How can a binder grip a mostly helical surface where leucines, alanines and phenylalanines lie beside charged side chains? It has to cover the greasy parts while leaving the charges with partners or water. That is the problem posed to a nanobody by this site on an ECF family RNA polymerase sigma factor from Polyangiaceae.

Target: MSVLPLPRAEFALALMDDPDERVCAAVDPAPETDGAWIAPALAAARLRAMVDAHFDTVWRALRRLGTPPTDLDDCTQQVFLVASRRLDTIQEGSERAFLLRSAVHIAAHAARARRRRREVPESEDHDLPLQMDPAPRPDEIVEQKRNLALLDELLATLPDDLRTVLVLFELEELSTQEIAVVLKVPMGTVASRLRRAREAFARAAARHAARTPGGRS

Starting nanobody: QVQLVESGGSLVQPGGSLRLSCAASGRTLLIYTVGWFRQAPGKEREFVAAISSLSGTTNYADSAKGRFTLSRDNTKNTVYLQMNSLKPDDTAVYYCAARLLGTGGPNEELYDYWGQGTQVTVSS

Predicted complex (target, then binder):
Amino acid sequence: MSVLPLPRAEFALALMDDPDERVCAAVDPAPETDGAWIAPALAAARLRAMVDAHFDTVWRALRRLGTPPTDLDDCTQQVFLVASRRLDTIQEGSERAFLLRSAVHIAAHAARARRRRREVPESEDHDLPLQMDPAPRPDEIVEQKRNLALLDELLATLPDDLRTVLVLFELEELSTQEIAVVLKVPMGTVASRLRRAREAFARAAARHAARTPGGRS
Amino acid sequence: QVQLVESGGSLVQPGGSLRLSCAASGRTLLIYTVGWFRQAPGKEREFVAAISSLSGTTNYADSAKGRFTLSRDNTKNTVYLQMNSLKPDDTAVYYCAARLLGTGGPNEELYDYWGQGTQVTVSS
């Protein structure tokens, strides 16, 4: 495992309301504890298995929840770092749900921090070469990348609470009951948000289709 | 909202091939997962295959693997089911169905929109 502990140099991520306390309620209120003894080899094996099984899921979920491309690797590592600290609280078979809950919280915390800081990046990341090599690959690969970029664009048009429910239900396939637990909202709230999210997403797709009158590449 | 029309069903001999089409109007299929289901006389409707929204990942029932191939043409707003090595057991009415986003699976209840069906008959 190449995940490093959270750097103390994260002082630059302090919230506007907190002087130098980067402590935010980004993670479930369960307190961190170092007191529980766990055989190190068993804990390391379980964490490695979680990373192997769920890294891509967590990375894609963070992307779909609006995490900027430049932060995706770091935020993904933070999700697994949280899991490493709380491994003894994660029930067998609940690893994916825990990781997705952590991803939601980390994405929300990062989005809030960006809003508080005016979100004025030093360099506009305009020419980040998505593919780096525009040389034609098989047409299917180019089209798949274009379609995934479209998904991100359409999701970005949704308010955060609608986007989150849509991502968790339609793309990560959580039940409405599981989503209610992850987000700590009533099931009725999940249902109403999902209905609105589906309609908003379909409207965004229709507007996009009206703007692109059939160009190929 | 989205309206689906199947076409391409016909009578074919065993071992033959057939391509079914599911054309959509009203909304782009790009953001919809499209599934194919079939119902033989006297039997319950069963899952055949699905192609996921956006990514195009495909999922096939065991009875279809190796013989059937799904593809999508977003410019024609159409999904195709290429059926090869057809057997009499493939005789059924074939339906296409769509759901917003999601992944392609066998649960009919998750598909919101359905076509009217197209008859495929495989007999000598």
């Amino acid at each position: 495992m190449s995940v490093l502990p959270l750097p103390r140099a994260e002082f630059a991520l302090a919230l506007m309301d907190d002087p130098d306390e980067r402590v935010c309620a980004a993670v479930d209120p369960a307190p961190e504890t170092d007191g529980a003894w766990i055989a190190p080899a068993l804990a390391a094996a379980r964490l490695r298995a979680m990373v192997d099984a769920h890294f891509d899921t967590v990375w894609r979920a963070l992307r779909r929840l609006g995490t900027p491309p430049t932060d995706l690797d770091d935020c993904t590592q933070q999700v697994f770092l949280v899991a490493s600290r709380r491994l003894d609280t994660i029930q067998e078979g609940s690893e994916r749900a825990f990781l997705l809950r952590s991803a939601v919280h980390i994405a929300a915390h990062a989005a809030r921090a960006r809003r508080r800081r005016r979100e004025v990046p030093e360099s506009e990341d305009h020419d980040l070469p998505l593919q780096m090599d525009p040389a034609p690959r098989p047409d299917e690969i180019v089209e798949q990348k274009r379609n995934l970029a479209l998904l991100d664009e359409l999701l970005a048009t949704l308010p955060d609470d609608l986007r989150t429910v849509l991502v968790l239900f339609e793309l990560e396939e959580l039940s409405t009951q599981e989503i209610a637990v992850v987000l700590k909202v009533p099931m009725g709230t999940v249902a109403s948000r999902l209905r609105r999210a589906r309609e908003a997403f379909a409207r965004a797709a229709a507007r996009h289709a009206a703007r692109t009158p059939g160009g190929r590449s | 909202q989205v309206q689906l029309v199947e076409s391409g069903g016909s009578l074919v001999q065993p071992g033959g091939s057939l391509r079914l089409s599911c054309a959509a109007s009203g909304r782009t299929l790009l953001i919809y997962t499209v599934g194919w289901f079939r119902q033989a006389p006297g039997k319950e409707r069963e899952f055949v295959a699905a192609i996921s929204s956006l990514s195009g990942t495909t999922n096939y029932a065991d009875s279809a693997k190796g013989r059937f191939t799904l593809s999508r043409d977003n410019t024609k707003n159409t999904v195709y089911l290429q059926m090869n090595s057809l057997k009499p057991d493939d005789t059924a009415v074939y339906y296409c169905a769509a759901r917003l986003l999601g992944t392609g699976g066998p649960n009919e209840e998750l598909y919101d929109y359905w076509g009217q069906g197209t008859q495929v008959t495989v007999s000598s």

All structures and binding changes here are computed, and none has been checked by experiment. Numbering is sequential along each chain and follows no antibody scheme. Each mutant carries replacements in the nanobody and is compared with the reference, the best design so far.

## Mutant 1: Leu54Pro

Problem: Is Leu54Pro, in CDR2, bad news for binding?

Solution: Yes, predicted binding suffers, so Leu54 stays. The leucine rests against target Asn147 and Leu151, and its backbone hydrogen-bonds to Asn147. The mutant cannot be placed reliably, perhaps because proline shortens the side chain and constrains the backbone.

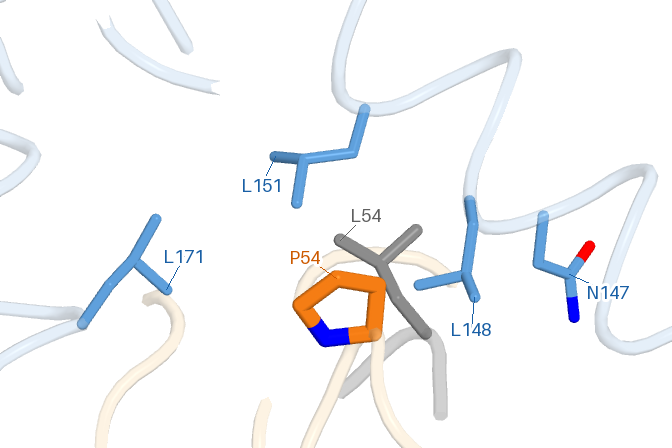
Leu54Pro laid onto the reference pose, with the old side chain gray, the new one orange and target Asn147, Leu151 and Leu171 blue. Dashes in these pictures mark polar contacts in a single prediction; the discussion ignores those that don't recur across predictions.

## Mutant 2: Thr28Pro

Problem: Does Thr28Pro, in CDR1, weaken or strengthen binding?

Solution: It strengthens predicted binding and becomes the reference. Threonine has no lasting contact, whereas proline, in a shifted pose, meets target Ala205, Ala206 and Ala209. Its compact nonpolar ring probably suits this flat helix face.

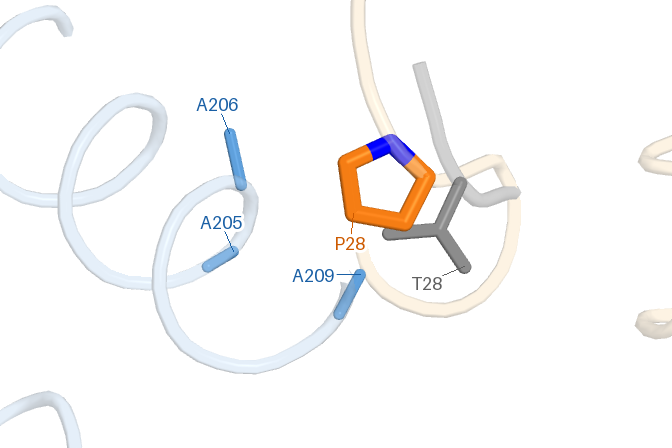
Thr28Pro beside target Ala205, Ala206 and Ala209.

## Mutant 3: Asp112Glu

Problem: Is Asp112Glu, in CDR3, tolerated without loss of affinity?

Solution: No, predicted affinity drops, so Asp112 stays. Both acids form a salt bridge with target Arg198, so the contacts do not explain the loss.

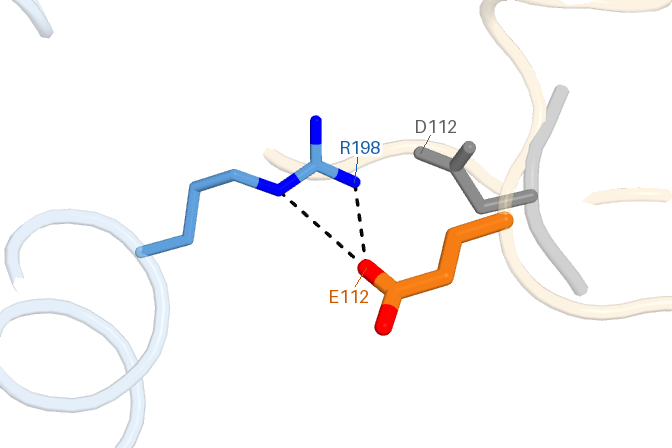
Asp112Glu beside target Arg198.

## Mutant 4: Leu101Arg

Problem: Does the CDR3 mutant Leu101Arg retain less affinity than the reference?

Solution: Yes, it is predicted to retain far less, and is dropped. Leu101 nestles among target Leu166, Glu170, Leu171 and Phe201, while arginine yields no dependable pose. A charge is probably costly in this largely greasy spot, even with a glutamate nearby.

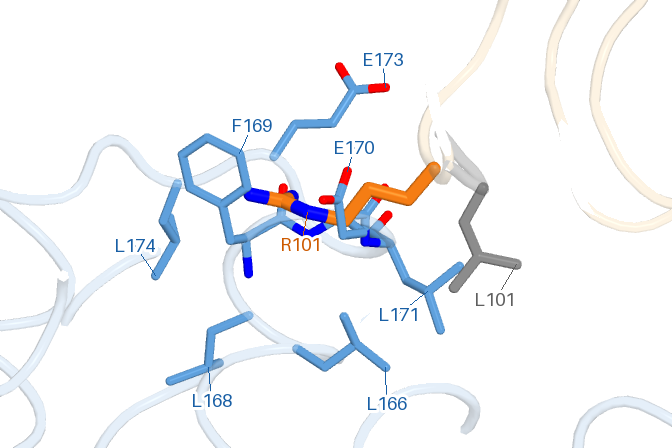
Leu101Arg laid onto the reference pose, near target Leu166, Glu170 and Leu171.

## Mutant 5: Leu101Gly

Problem: Does Leu101Gly spell trouble for binding?

Solution: Yes, modelled binding suffers badly, and Leu101 stays. Glycine removes the side chain that touches those same target residues, and no convincing pose emerges. Together with the arginine result, this suggests a need for nonpolar bulk.

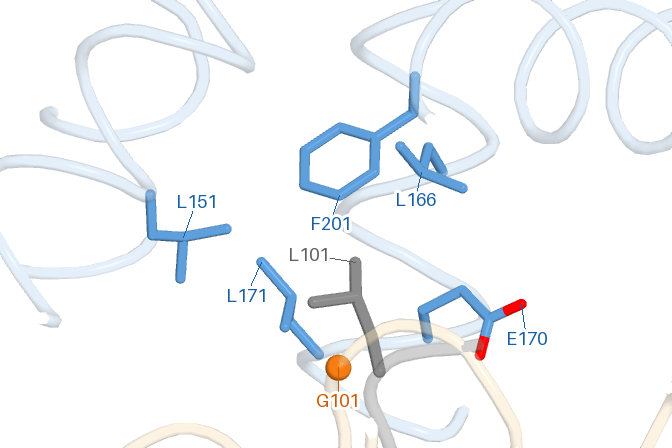
Leu101Gly with target Leu166, Leu171 and Phe201.

## Mutant 6: Leu100Arg

Problem: Does Leu100Arg, in CDR3, weaken or strengthen binding?

Solution: It greatly weakens predicted binding and is discarded. Leu100 lies against target Arg198 and Phe201, but the mutant's placement is uncertain. Arginine would plausibly spoil that packing and put two positive charges side by side.

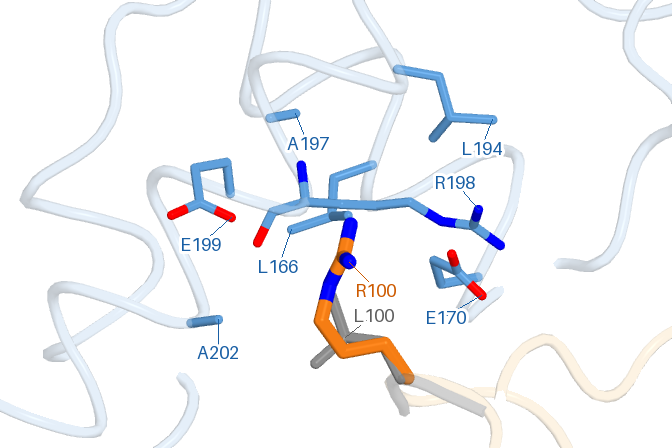
Leu100Arg laid onto the reference pose, near target Glu170 and Arg198.

## Mutant 7: Leu54Phe

Problem: Is Leu54Phe tolerated without loss of affinity?

Solution: Yes, and predicted affinity even improves, making this the reference. The ring gives up leucine's contacts with target Asn147, keeps Leu151 and reaches Leu150, Leu154 and Phe201, probably filling the hydrophobic patch more fully. Elsewhere, binder Thr103 settles against target Glu173, while binder Pro28 leaves target Ala206 and binder Asp112 loses its salt bridge.

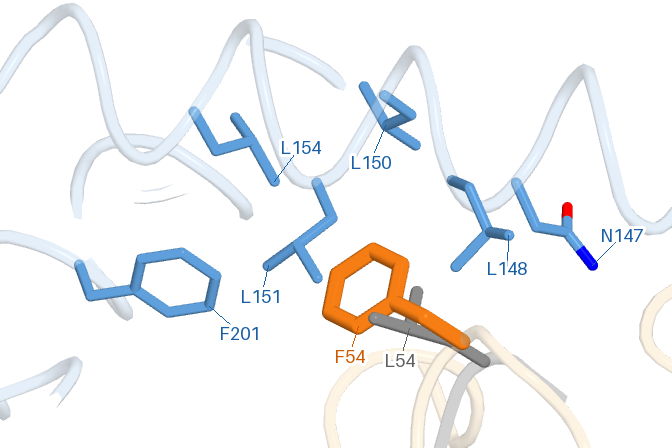
Leu54Phe among target Leu150, Leu151, Leu154 and Phe201.

## Mutant 8: Pro28Trp and Ser55Asn

Problem: Does Pro28Trp, paired with Ser55Asn in CDR2, retain less affinity than the reference?

Solution: No, computed affinity is about the same, and neither replacement is kept. Proline only grazes target Ala209, whereas tryptophan covers Leu150, Ala205, His208 and Ala209. Ser55 has a backbone hydrogen bond to target Gln144, which asparagine merely brushes. Binder Arg99 also ceases to sit near the like charge of target Arg198. Gains and losses may cancel.

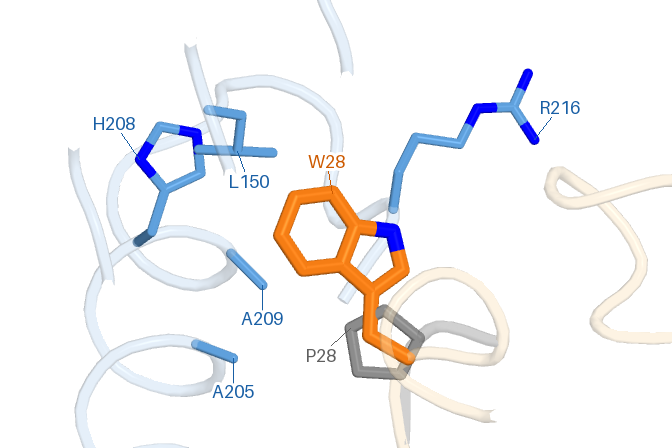
Pro28Trp with target Leu150, Ala205, His208 and Ala209.

## Mutant 9: Pro28Gly and Leu30Gln

Problem: Are Pro28Gly and Leu30Gln, both in CDR1, bad news for binding?

Solution: No, the prediction is neutral, and the reference stands. Glycine loses proline's light touch on target Ala209, glutamine trades leucine's packing against target Asn147 for a hydrogen bond, and binder Asp112 regains its salt bridge. The separate effects are unknown.

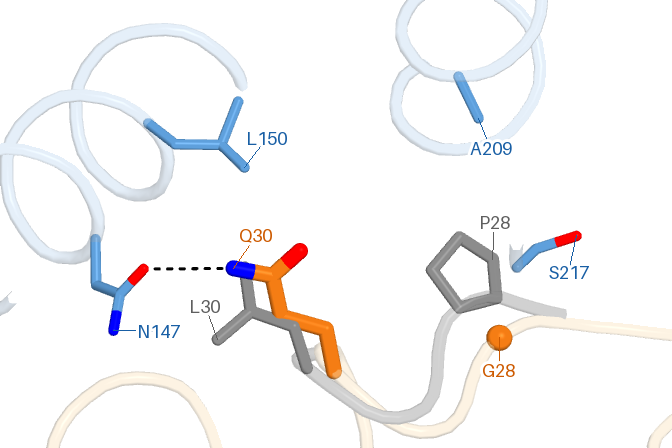
Pro28Gly and Leu30Gln with target Asn147 and Ala209.

## Mutant 10: Gly102Asn and Thr103Pro

Problem: Do Gly102Asn and Thr103Pro, in CDR3, weaken or strengthen binding?

Solution: Together they strengthen predicted binding, and both enter the reference. Like glycine, Asn102 hydrogen-bonds to the backbone of target Glu170, and it adds packing there. Pro103 still leans on target Glu173 but lacks threonine's hydrogen bond. Binder Pro28 returns to target Ala206, and the Asp112 salt bridge re-forms. A stiffer loop may help, though neither replacement can be credited alone.

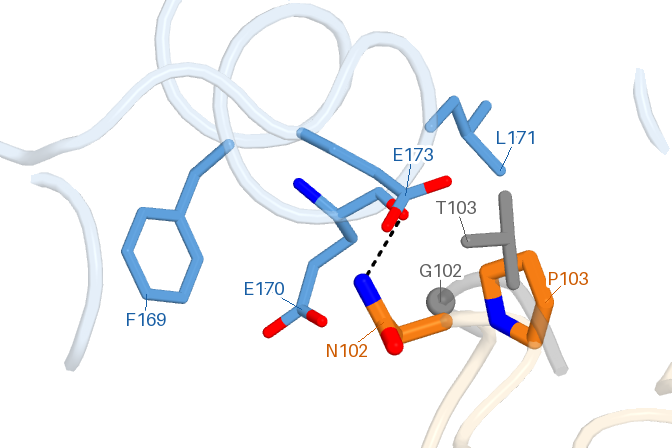
Gly102Asn and Thr103Pro beside target Glu170 and Glu173.

## Mutant 11: Phe54Met

Problem: Is Phe54Met tolerated without loss of affinity?

Solution: No, much predicted affinity is lost, so Phe54 stays. In a different pose, methionine still touches target Asn147, Leu150 and Leu151. It misses Leu154, Phe201 and the backbone hydrogen bond to Asn147 that Phe54 makes in this reference. A flexible chain seems a poor substitute for the broad ring.

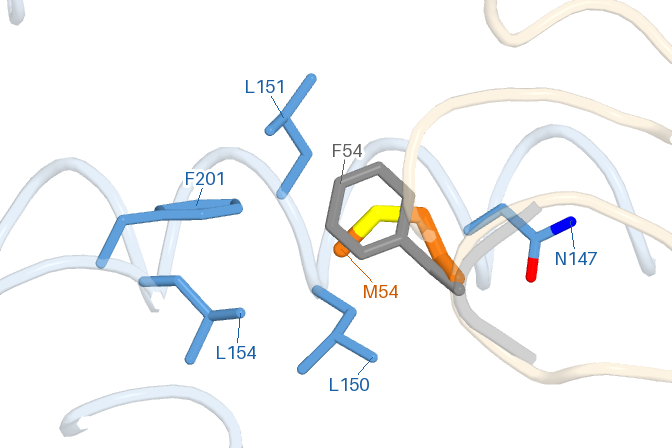
Phe54Met, with the old binder laid onto the new pose, near target Asn147, Leu154 and Phe201.

## Mutant 12: Leu100His

Problem: Does Leu100His retain less affinity than the reference?

Solution: Yes, far less by prediction, so Leu100 stays. Histidine keeps contact with target Arg198 and gains packing and a hydrogen bond with Glu170, but leaves Phe201. The pose shifts, and although binder Arg99 escapes the like charge of Arg198, both its salt bridge to Glu170 and that of Asp112 break. As with arginine, a polar side chain appears ill suited here.

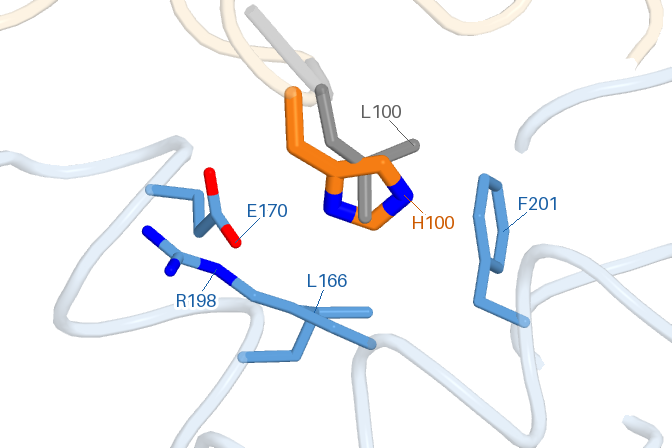
Leu100His with target Glu170, Arg198 and Phe201.

## Mutant 13: Pro28Thr

Problem: Is Pro28Thr, a return to the starting residue, bad news for binding?

Solution: Yes, predicted binding suffers greatly, and Pro28 stays. The pose shifts, and threonine offers no stable contact in place of proline's with target Ala205 and Ala206. Lost packing may be only part of the reason, since glycine was tolerated alongside Leu30Gln in an earlier reference.

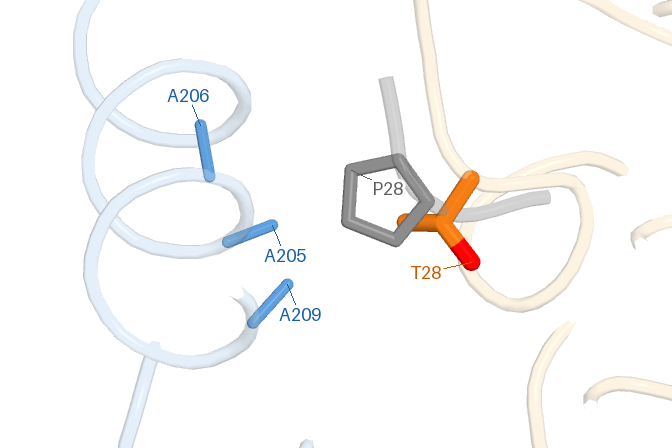
Pro28Thr beside target Ala205, Ala206 and Ala209.

## Mutant 14: Pro28Met and Asp112Phe

Problem: Do Pro28Met and Asp112Phe weaken or strengthen binding?

Solution: They sharply weaken predicted binding and are dropped. The pair removes both the proline on the target's alanines and the acid paired with target Arg198. No trustworthy pose results, and the blame cannot be divided.

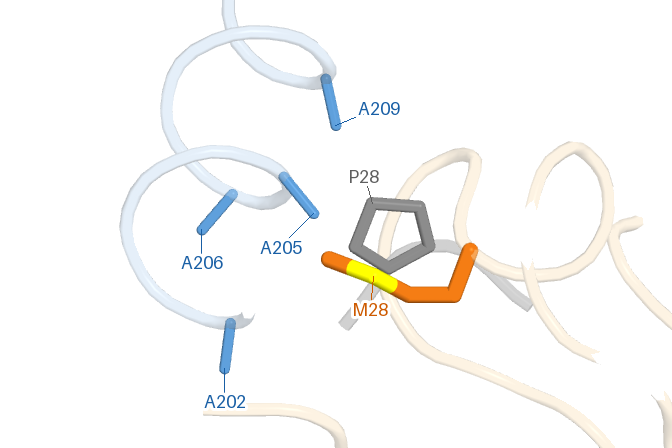
Pro28Met near target Ala202, Ala205, Ala206 and Ala209.

## What the predictions favor

The best design is mutant 10, which carries Thr28Pro, Leu54Phe, Gly102Asn and Thr103Pro. It is predicted to bind far better than the start, with a confidently modelled interface.

Final nanobody: QVQLVESGGSLVQPGGSLRLSCAASGRPLLIYTVGWFRQAPGKEREFVAAISSFSGTTNYADSAKGRFTLSRDNTKNTVYLQMNSLKPDDTAVYYCAARLLNPGGPNEELYDYWGQGTQVTVSS

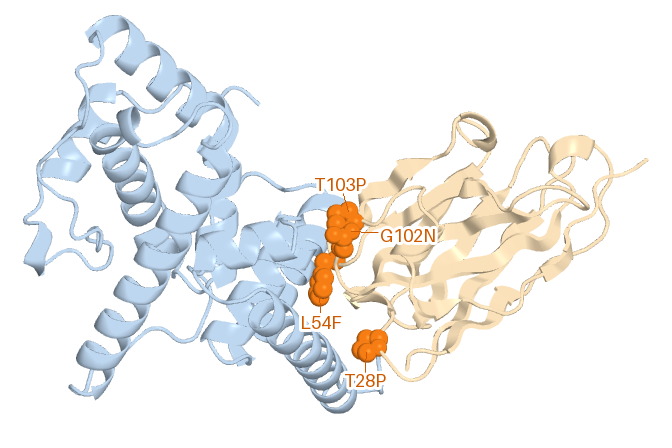
The final complex, with the target pale blue, the binder pale orange and side chains changed from the start as orange spheres.

The predictions favor a nonpolar core around target Phe201, built from binder Leu100, Leu101 and an aromatic ring at 54, with the untested Ile31 alongside. At the edges, they favor proline over threonine at 28, facing the target's alanines, and the Asn102 and Pro103 pair against target Glu170 and Glu173. Binder Arg99 and Asp112 supply salt bridges, with aspartate preferred to glutamate at 112.

They disfavor arginine or histidine at 100, arginine or glycine at 101, and proline or methionine at 54. Above all, they argue against trading the core's hydrophobic packing for a charge or an extra hydrogen bond.